# Side-chain changes in a minibinder against a MaoC-like dehydratase domain protein

The target was the N-terminal of MaoC-like dehydratase domain-containing protein from *Virgibacillus dokdonensis*, possibly represented here by a single domain.

Target sequence: MRYRQQIKLTNAWIKRYAQSIGAPLQQKNNAFIAPSTMPTIFWQCFPNPPLHNCVVIHGSQQFIYSKPLVSGMVLDCELTLVKRKKLDTYTFFVFELTCKYNNCICVVSTITLKQVGVSTEVKSNK

Starting minibinder: GYELRLDFDFDFDEDITAESMKKYVRKKLAALYEAEGADASEVESLSDEELVERAREAFFSFFESFLRQ

A model of the two together, with the target as the first chain:
């Protein structure tokens, strides 16, 4: 099950994100460098993810960078469900996010999530 | 390459309430501050309104469903 989205990194978005986490804004060659944790919010760029009607807790996230993300890039991103395991009180999910620029991987990120509260579980083949 | 790992331990209370979710959100935001070399102690001084505003930009909304607008 895979979701694909192009994600444009703008100056304004990188500035807002950096400010929200107290991070200094770094610049190189007239482009802002996205803080390393910024791919955590790329999730919101994908339409109707399987957990949108649920209470979700972010368990962990790993980022493996091959190339820094900078403003002006249009990233080809893919979100893939790797694991889903239903337990008594929550459902555990693992997703992998891959972001490419010019067909080269910039970052691969592994995301673990717990769905809690609402008992709705959405199967996604879309 | 460069690798970064964030680990958000939430299971300390087992109960999901508005208060436990705010504590979780503060803990998560502080971890993001630390990962970027910022002063994570600043997170403790944020009002609930400031916390939600920062979290909206720093977290995707499904992480904040208990903190709805």
């Amino acid at each position: 099950m895979r979701y694909r989205q192009q994600i444009k990194l703008t100056n304004a978005w990188i500035k807002r994100y950096a400010q929200s986490i107290g991070a200094p804004l770094q610049q190189k060659n007239n482009a802002f460098i996205a803080p390393s944790t910024m791919p955590t919010i790329f999730w919101q760029c994908f339409p109707n993810p399987p957990l949108h009607n649920c209470v979700v807790i972010h368990g962990s996230q790993q980022f493996i960078y091959s190339k820094p993300l900078v403003s002006g890039m249009v990233l080809d991103c893919e979100l893939t469900l790797v694991k889903r395991k239903k337990l008594d009180t929550y459902t555990f999910f693992v997703f992998e996010l891959t972001c490419k620029y010019n067909n080269c991987i910039c970052v691969v990120s592994t995301i673990t999530l717990k769905q809690v509260g609402v008992s709705t579980e959405v199967k996604s083949n879309k | 390459g460069y690798e970064l790992r964030l680990d958000f331990d939430f299971d300390f209370d087992e109960d999901i309430t508005a208060e436990s979710m705010k504590k979780y959100v503060r803990k998560k935001l502080a971890a993001l501050y630390e990962a970027e070399g910022a002063d994570a102690s600043e997170v403790e001084s944020l009002s609930d309104e400031e916390l939600v505003e920062r979290a909206r930009e720093a977290f995707f909304s499904f992480f904040e469903s208990f903190l709805r607008q």

Every structure and outcome below reflects a computed prediction, not a laboratory measurement.

## Candidate 1

The F10I + R56V + F63Y variant was predicted to bind about as well as the template, the best design so far and at this point the starting one. Binder position 10 lost its packing against target I57, while the new tyrosine hydrogen-bonded to the backbone of target V56. Loss and gain may have cancelled, and the template was kept.

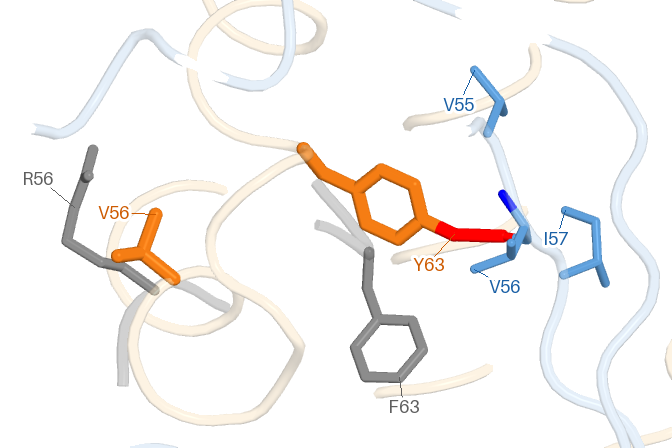
F63Y and R56V near target V55, V56 and I57, with the old binder laid onto the new pose (old side chains gray, new ones orange, target residues blue). Throughout, dashed lines are the polar contacts of just the one model drawn; the discussion ignores those that don't recur across predictions.

## Candidate 2

In the prediction, the L4W + D7S mutant looked like a step backward. The tryptophan kept the binder strand's contacts with target S36 and F63 and also reached T37, but binder E36 lost a hydrogen bond to that threonine. The larger ring may have disturbed a polar neighbour, although the serine's share was unknown.

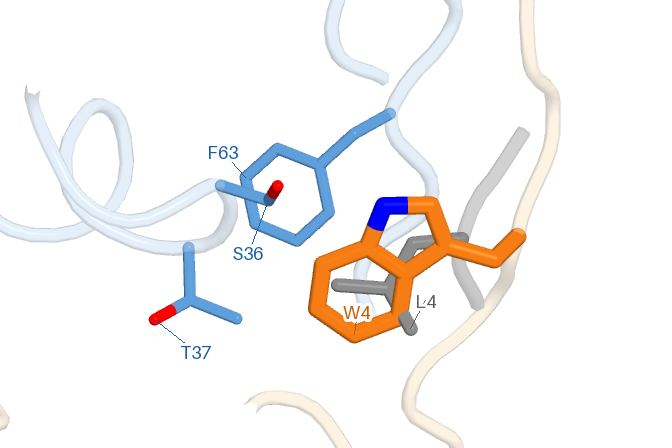
L4W beside target S36, T37 and F63.

## Candidate 3

Relative to the template, Y2E + E36Y + R54L was expected to bind worse. Binder position 2 kept its backbone pairing with target Y65 but no longer packed against it. Y36, in the binder's first helix, retained the glutamate's hydrogen bonds and added packing on target P24 and T37, while L54 still met target S20. The added contact evidently did not compensate.

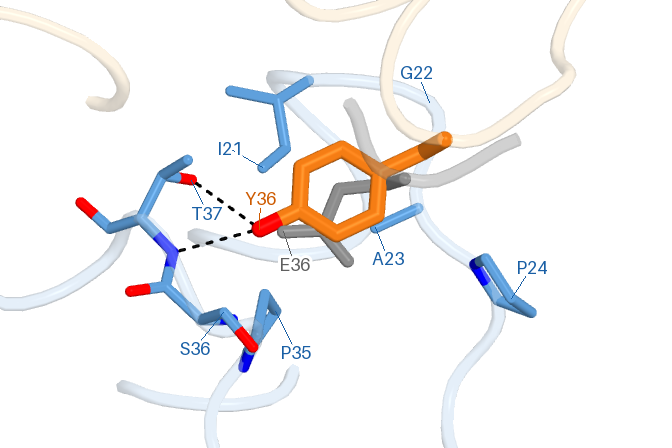
E36Y among target I21, G22, A23, P24, P35, S36 and T37.

## Candidate 4

Under F8H + F10Y + Y33D, the modelled interface became weaker. The binder's two strand phenylalanines had covered target I57, H58 and G59, and its Y33 had rested on target I21 and G22. The more polar replacements kept none of these contacts, and the binder adopted a different pose, suggesting that nonpolar packing had helped to position it.

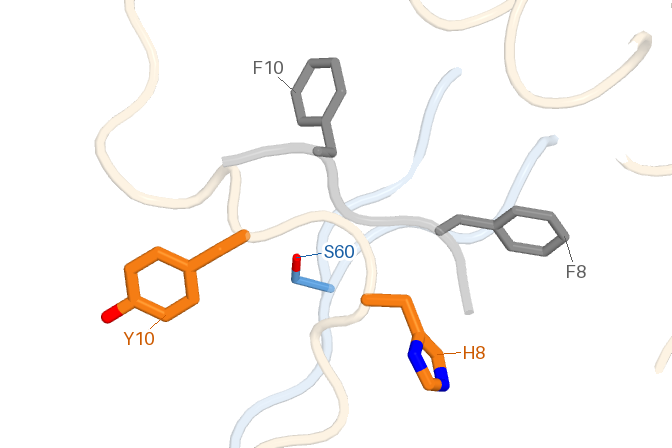
F8H and F10Y near target S60, with the old binder laid onto the new pose.

## Candidate 5

With L6N + F62Y + F66M in place, predicted binding was far weaker than for the template. No reliable pose emerged. Binder L6 had packed against target T37 and F63 while pairing with the backbone of Q61, and asparagine was probably too polar for that site. The changes in the binder's last helix, which had touched target W43, V55 and V56, could also have contributed.

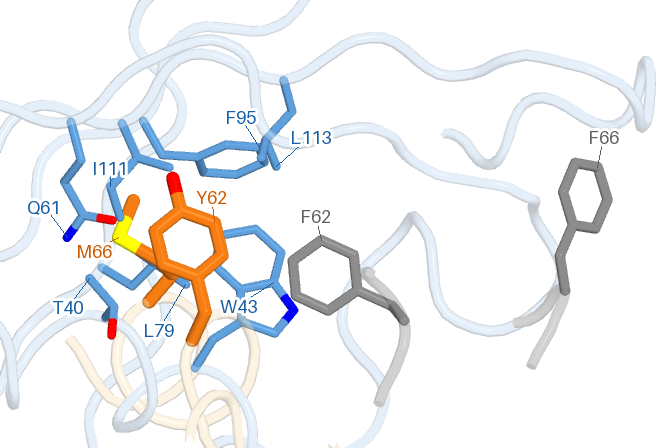
F62Y and F66M laid onto the earlier design's pose, with target T40, W43, Q61, L79, F95, I111 and L113.

## Candidate 6

The binder bearing L6E + F8L + F59A was computed to engage the target far less tightly than the template did. Its placement was uncertain. Binder F59 had only grazed the target, whereas L6 and F8 had supported the paired strand. Burying a carboxylate against target F63 would be costly, making L6E a plausible but unproven cause.

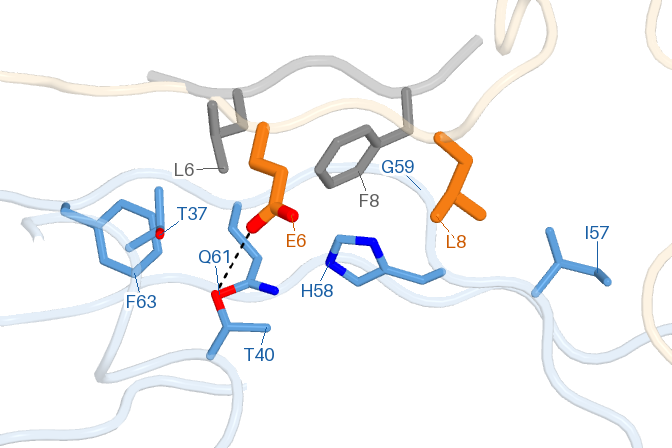
L6E and F8L with target T37, T40, I57, H58, G59, Q61 and F63.

## Candidate 7

The L6V + F63Q + S65D variant was predicted to bind far less avidly than the template, without a dependable pose. Valine is nonpolar but shorter than leucine, and may have underfilled the space by target T37 and F63. Binder F63 and S65 had made little or no target contact, though polar replacements could have unsettled their helix.

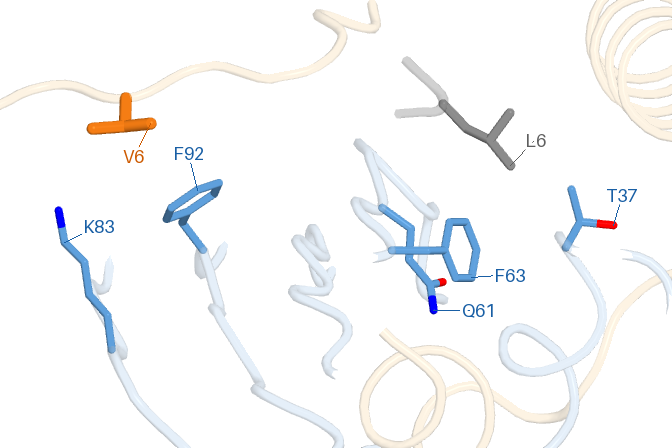
L6V laid onto the earlier design's pose, with target T37, Q61, F63, K83 and F92.

## Candidate 8

The F60M + F66N mutant looked like a large step backward in the model. Binder F60 had lain against target W43, and binder F66 against target V55. Without these rings no convincing complex formed, although the strand sequence was intact, which suggested that the binder's C-terminal aromatics also mattered.

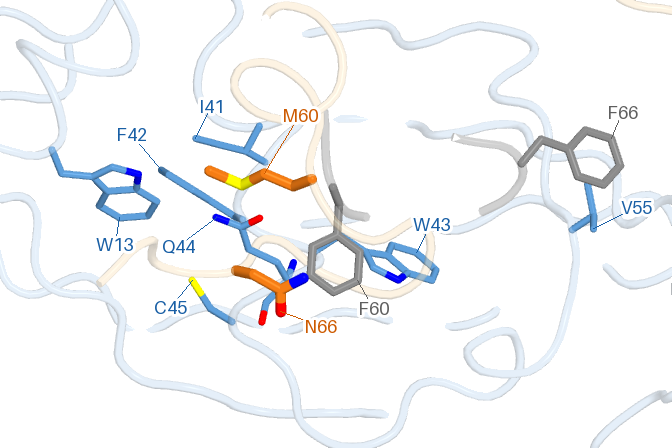
F60M and F66N laid onto the earlier design's pose, with target W13, I41, F42, W43, Q44, C45 and V55.

## Candidate 9

Relative to the template, F12Q + R54K was expected to bind better. The lysine, in the binder's third helix, kept arginine's packing on target S20 and added a hydrogen bond to the backbone of target Q19, whose carbonyl suits an ammonium donor. The loop glutamine merely brushed target Y90 and K114. Neither change was tested alone, and both passed into the new template.

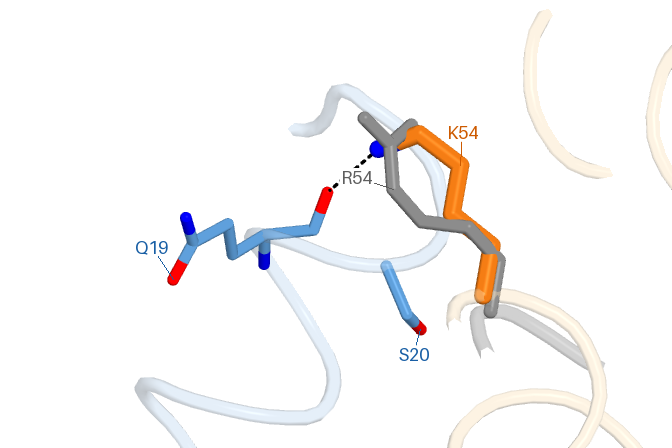
R54K beside target Q19 and S20.

## Candidate 10

Under F62G + F63S, the predicted interface became far weaker. In the new template both binder rings packed on target V56, and binder F63 also covered target I57 and H58. Glycine and serine scarcely reached V56. The changes stripped away nonpolar surface, and glycine may also have loosened the helix.

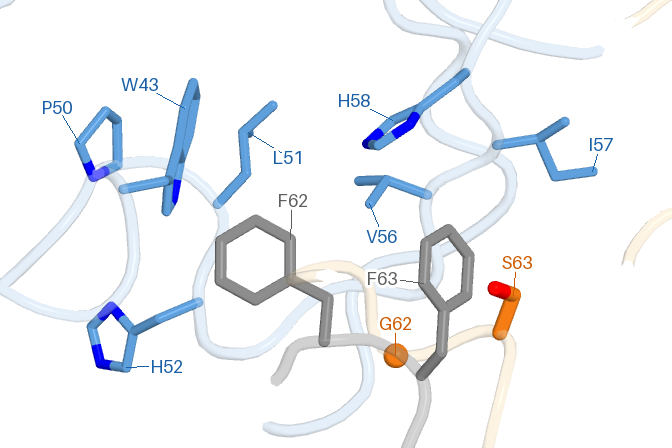
F63S and F62G with target W43, P50, L51, H52, V56, I57 and H58.

## Candidate 11

With K28R + K54N + E57R in place, computed binding was weaker than for the template. Binder R28 preserved the lysine's contacts with target H58, but N54 lost the hydrogen bond to target Q19. At binder position 57, a salt bridge with target R16 gave way to neighbouring positive charges, a likely source of repulsion.

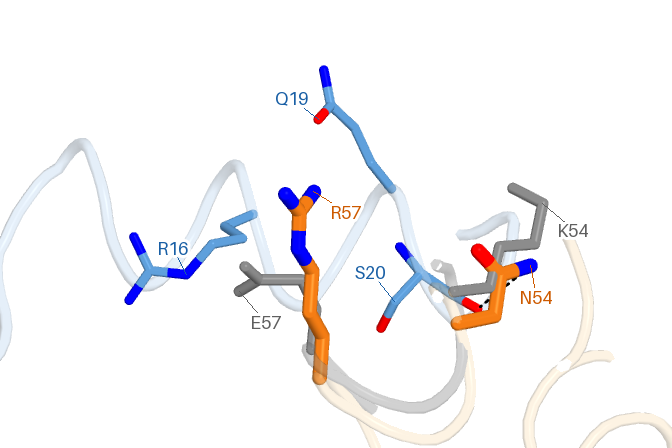
E57R and K54N beside target R16, Q19 and S20.

## Candidate 12

The binder bearing K54R + F60Y was predicted to engage the target far less tightly than the template did. Arginine gave up the bond to target Q19. Binder F60 had nestled among target T40, W43 and H58, whereas tyrosine lay against Q44 instead, perhaps because its hydroxyl was poorly accommodated at the original site.

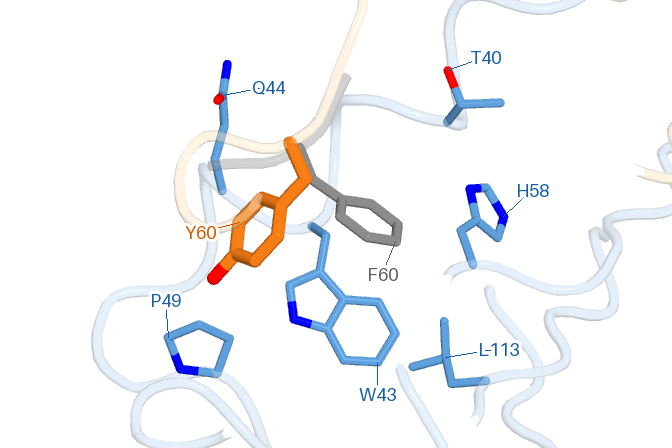
F60Y with target T40, W43, Q44, P49, H58 and L113.

## Candidate 13

The L29M + E36K + E57N variant was expected to bind far less avidly than the template, and could not be placed with confidence. Binder E36 had hydrogen-bonded to the backbone of target S36 and T37, and lysine cannot replace a carboxylate as an acceptor. E57N also removed the charge that had paired with target R16, so the cause was not isolated.

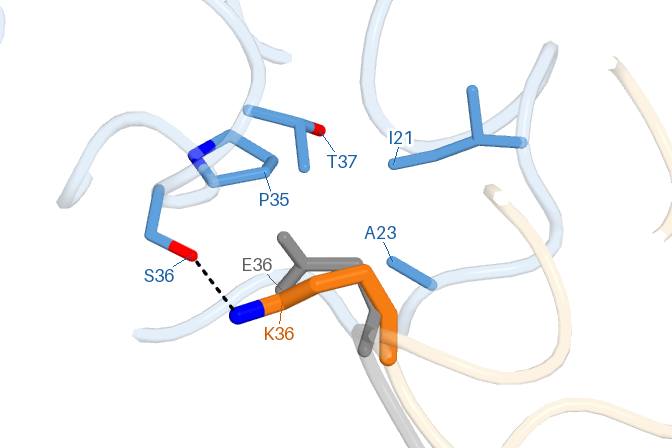
E36K with target I21, A23, P35, S36 and T37.

## Candidate 14

The D9E + K54R mutant looked like a setback in the prediction. Binder D9 had made only a glancing contact with target G59, which glutamate dropped. Arginine again packed on target S20 without bonding to Q19, supporting the inference that lysine fitted this position better.

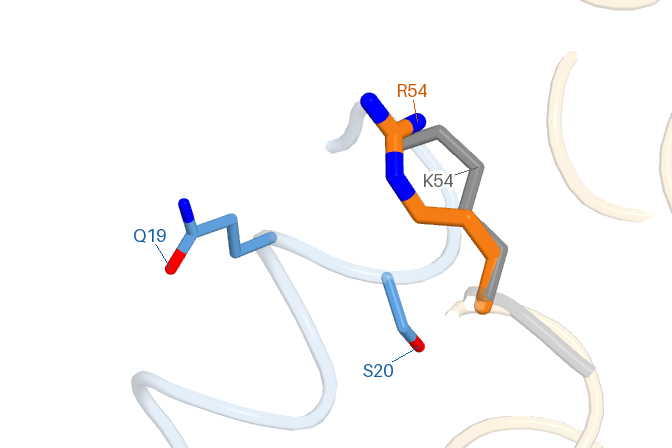
K54R beside target Q19 and S20.

## Candidate 15

Relative to the template, L6S + F63V + F66Y was predicted to bind far worse. No trustworthy pose remained. Serine removed the leucine's bulk from target T37 and F63, valine shrank the binder's cover over target V56, I57 and H58, and tyrosine added polarity near target V55. Several nonpolar supports had probably been compromised together.

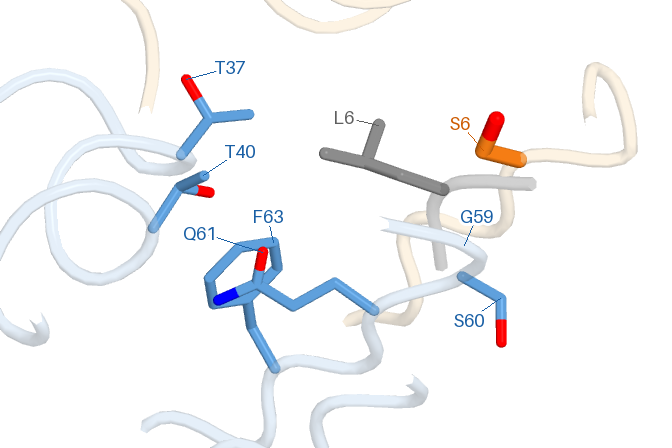
L6S with target T37, T40, G59, S60, Q61 and F63.

## Candidate 16

Under L6S + Y24I, the computed interface became far weaker. Binder S6 only skimmed the target strand from H58 to Q61, losing both the leucine's packing and its backbone pairing. Isoleucine kept neither the tyrosine's packing on target I57 nor its hydrogen bond to the H58 backbone. New hydrogen bonds from binder Y2 and K28 did not make up the difference.

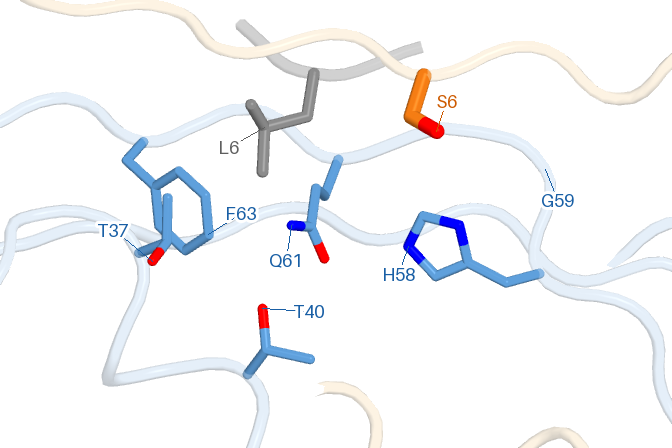
L6S with target T37, T40, H58, G59, Q61 and F63.

## Candidate 17

With R5T + K54L + S65E in place, predicted binding was weaker than for the template. Binder positions 5 and 65 made little or no target contact before or after. Leucine still packed on target S20 but had no side-chain donor for Q19, the clearest loss at the interface.

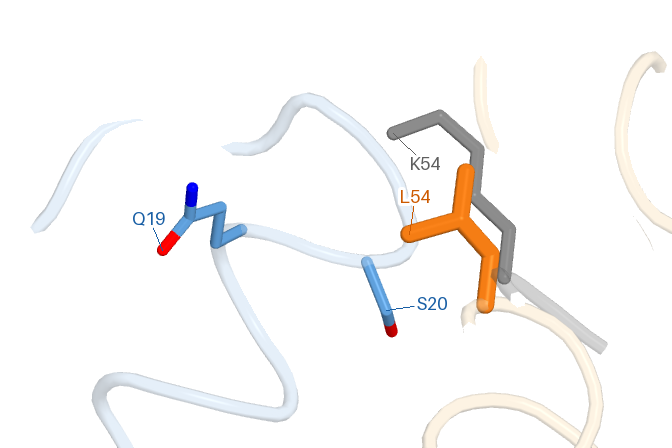
K54L beside target Q19 and S20.

## Candidate 18

The binder bearing L6K + A38R + F60L was modelled as engaging the target far less tightly than the template did, with no credible pose. A charge replaced the leucine facing target F63, a long arginine replaced the alanine against target G22, and the ring beside target W43 was gone. Any of these could have been disruptive.

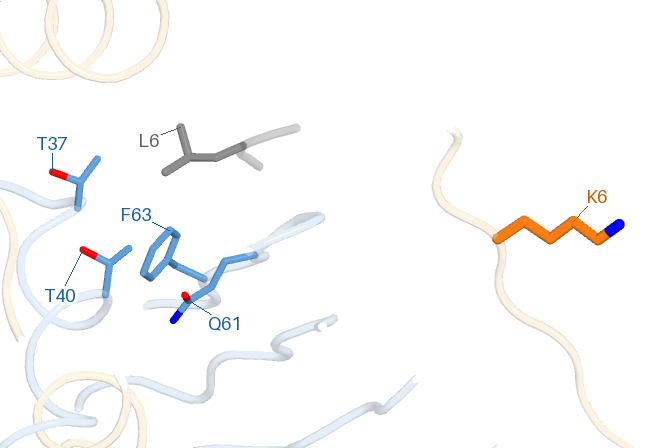
L6K laid onto the earlier design's pose, with target T37, T40, Q61 and F63.

## Candidate 19

The L4K + F8L + E57I variant was predicted to bind more avidly than the template. The binder strand slid by two residues along its partner. Binder K4 now paired with the backbone of target Y65 and hydrogen-bonded to target S36. Binder L6 took over the former site of L4, L8 that of L6, and F10 that of F8.

Leucines thus still faced target F63, which may explain why F8L was tolerated here, unlike in candidate 6, where position 6 was charged. Binder I57 traded the salt bridge for packing on target R16 and S20. No change could be credited alone, and all three were carried forward.

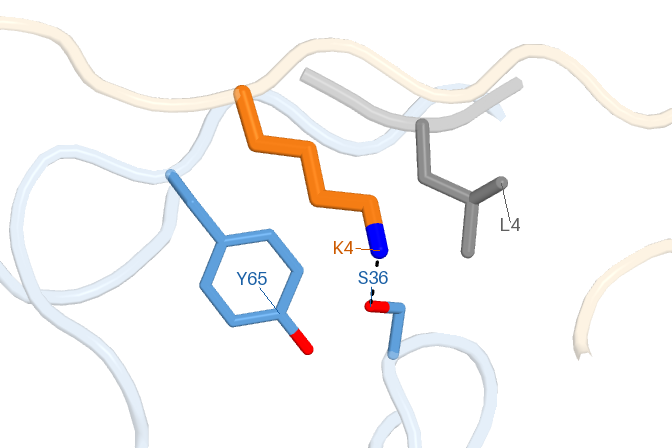
L4K near target S36 and Y65, with the old binder laid onto the new pose.

## The resulting design

Candidate 19 was the best overall, combining L4K + F8L + F12Q + R54K + E57I. It had a confidently modelled interface and was predicted to bind far better than the starting design.

Final sequence: GYEKRLDLDFDQDEDITAESMKKYVRKKLAALYEAEGADASEVESLSDEELVEKARIAFFSFFESFLRQ

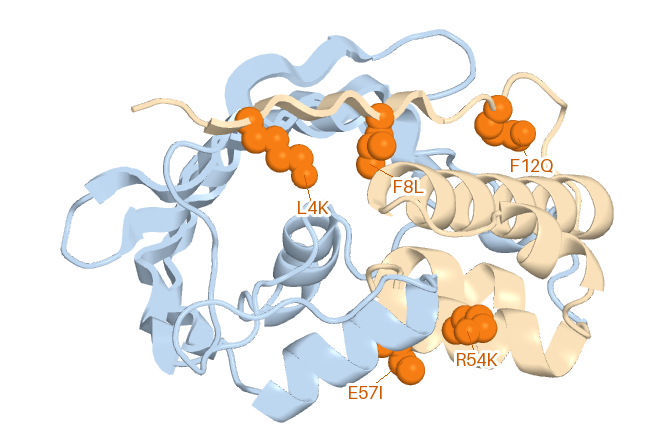
The final complex, with the target pale blue, the binder pale orange and side chains that differ from the start shown as orange spheres.

## What the predictions favored

The predictions favored a binder strand paired with the backbone of target G59, Q61, F63 and Y65. Leucines against target F63 and a phenylalanine over target H58 and G59 persisted even when the register moved, ending at binder positions 6, 8 and 10. Every candidate with a smaller, polar or charged residue at position 6 fared far worse, though always alongside other changes.

Around the strand, the favored design kept binder Y24 and K28 against target I57 and H58, L32 and Y33 on target I21, and the acceptor E36 by the backbone of target S36 and T37. Lysine at binder position 54 supplied a donor for target Q19. Beside target R16, glutamate or isoleucine was acceptable, so the salt bridge appeared dispensable. Phenylalanines at binder positions 60, 62 and 66 covered nonpolar patches including target W43, V56 and V122.

The predictions argued against shrinking the C-terminal aromatics, adding a hydroxyl at binder position 60, and placing positive charge at binder positions 36 or 57. Since changes always came in groups, these preferences remained inferences.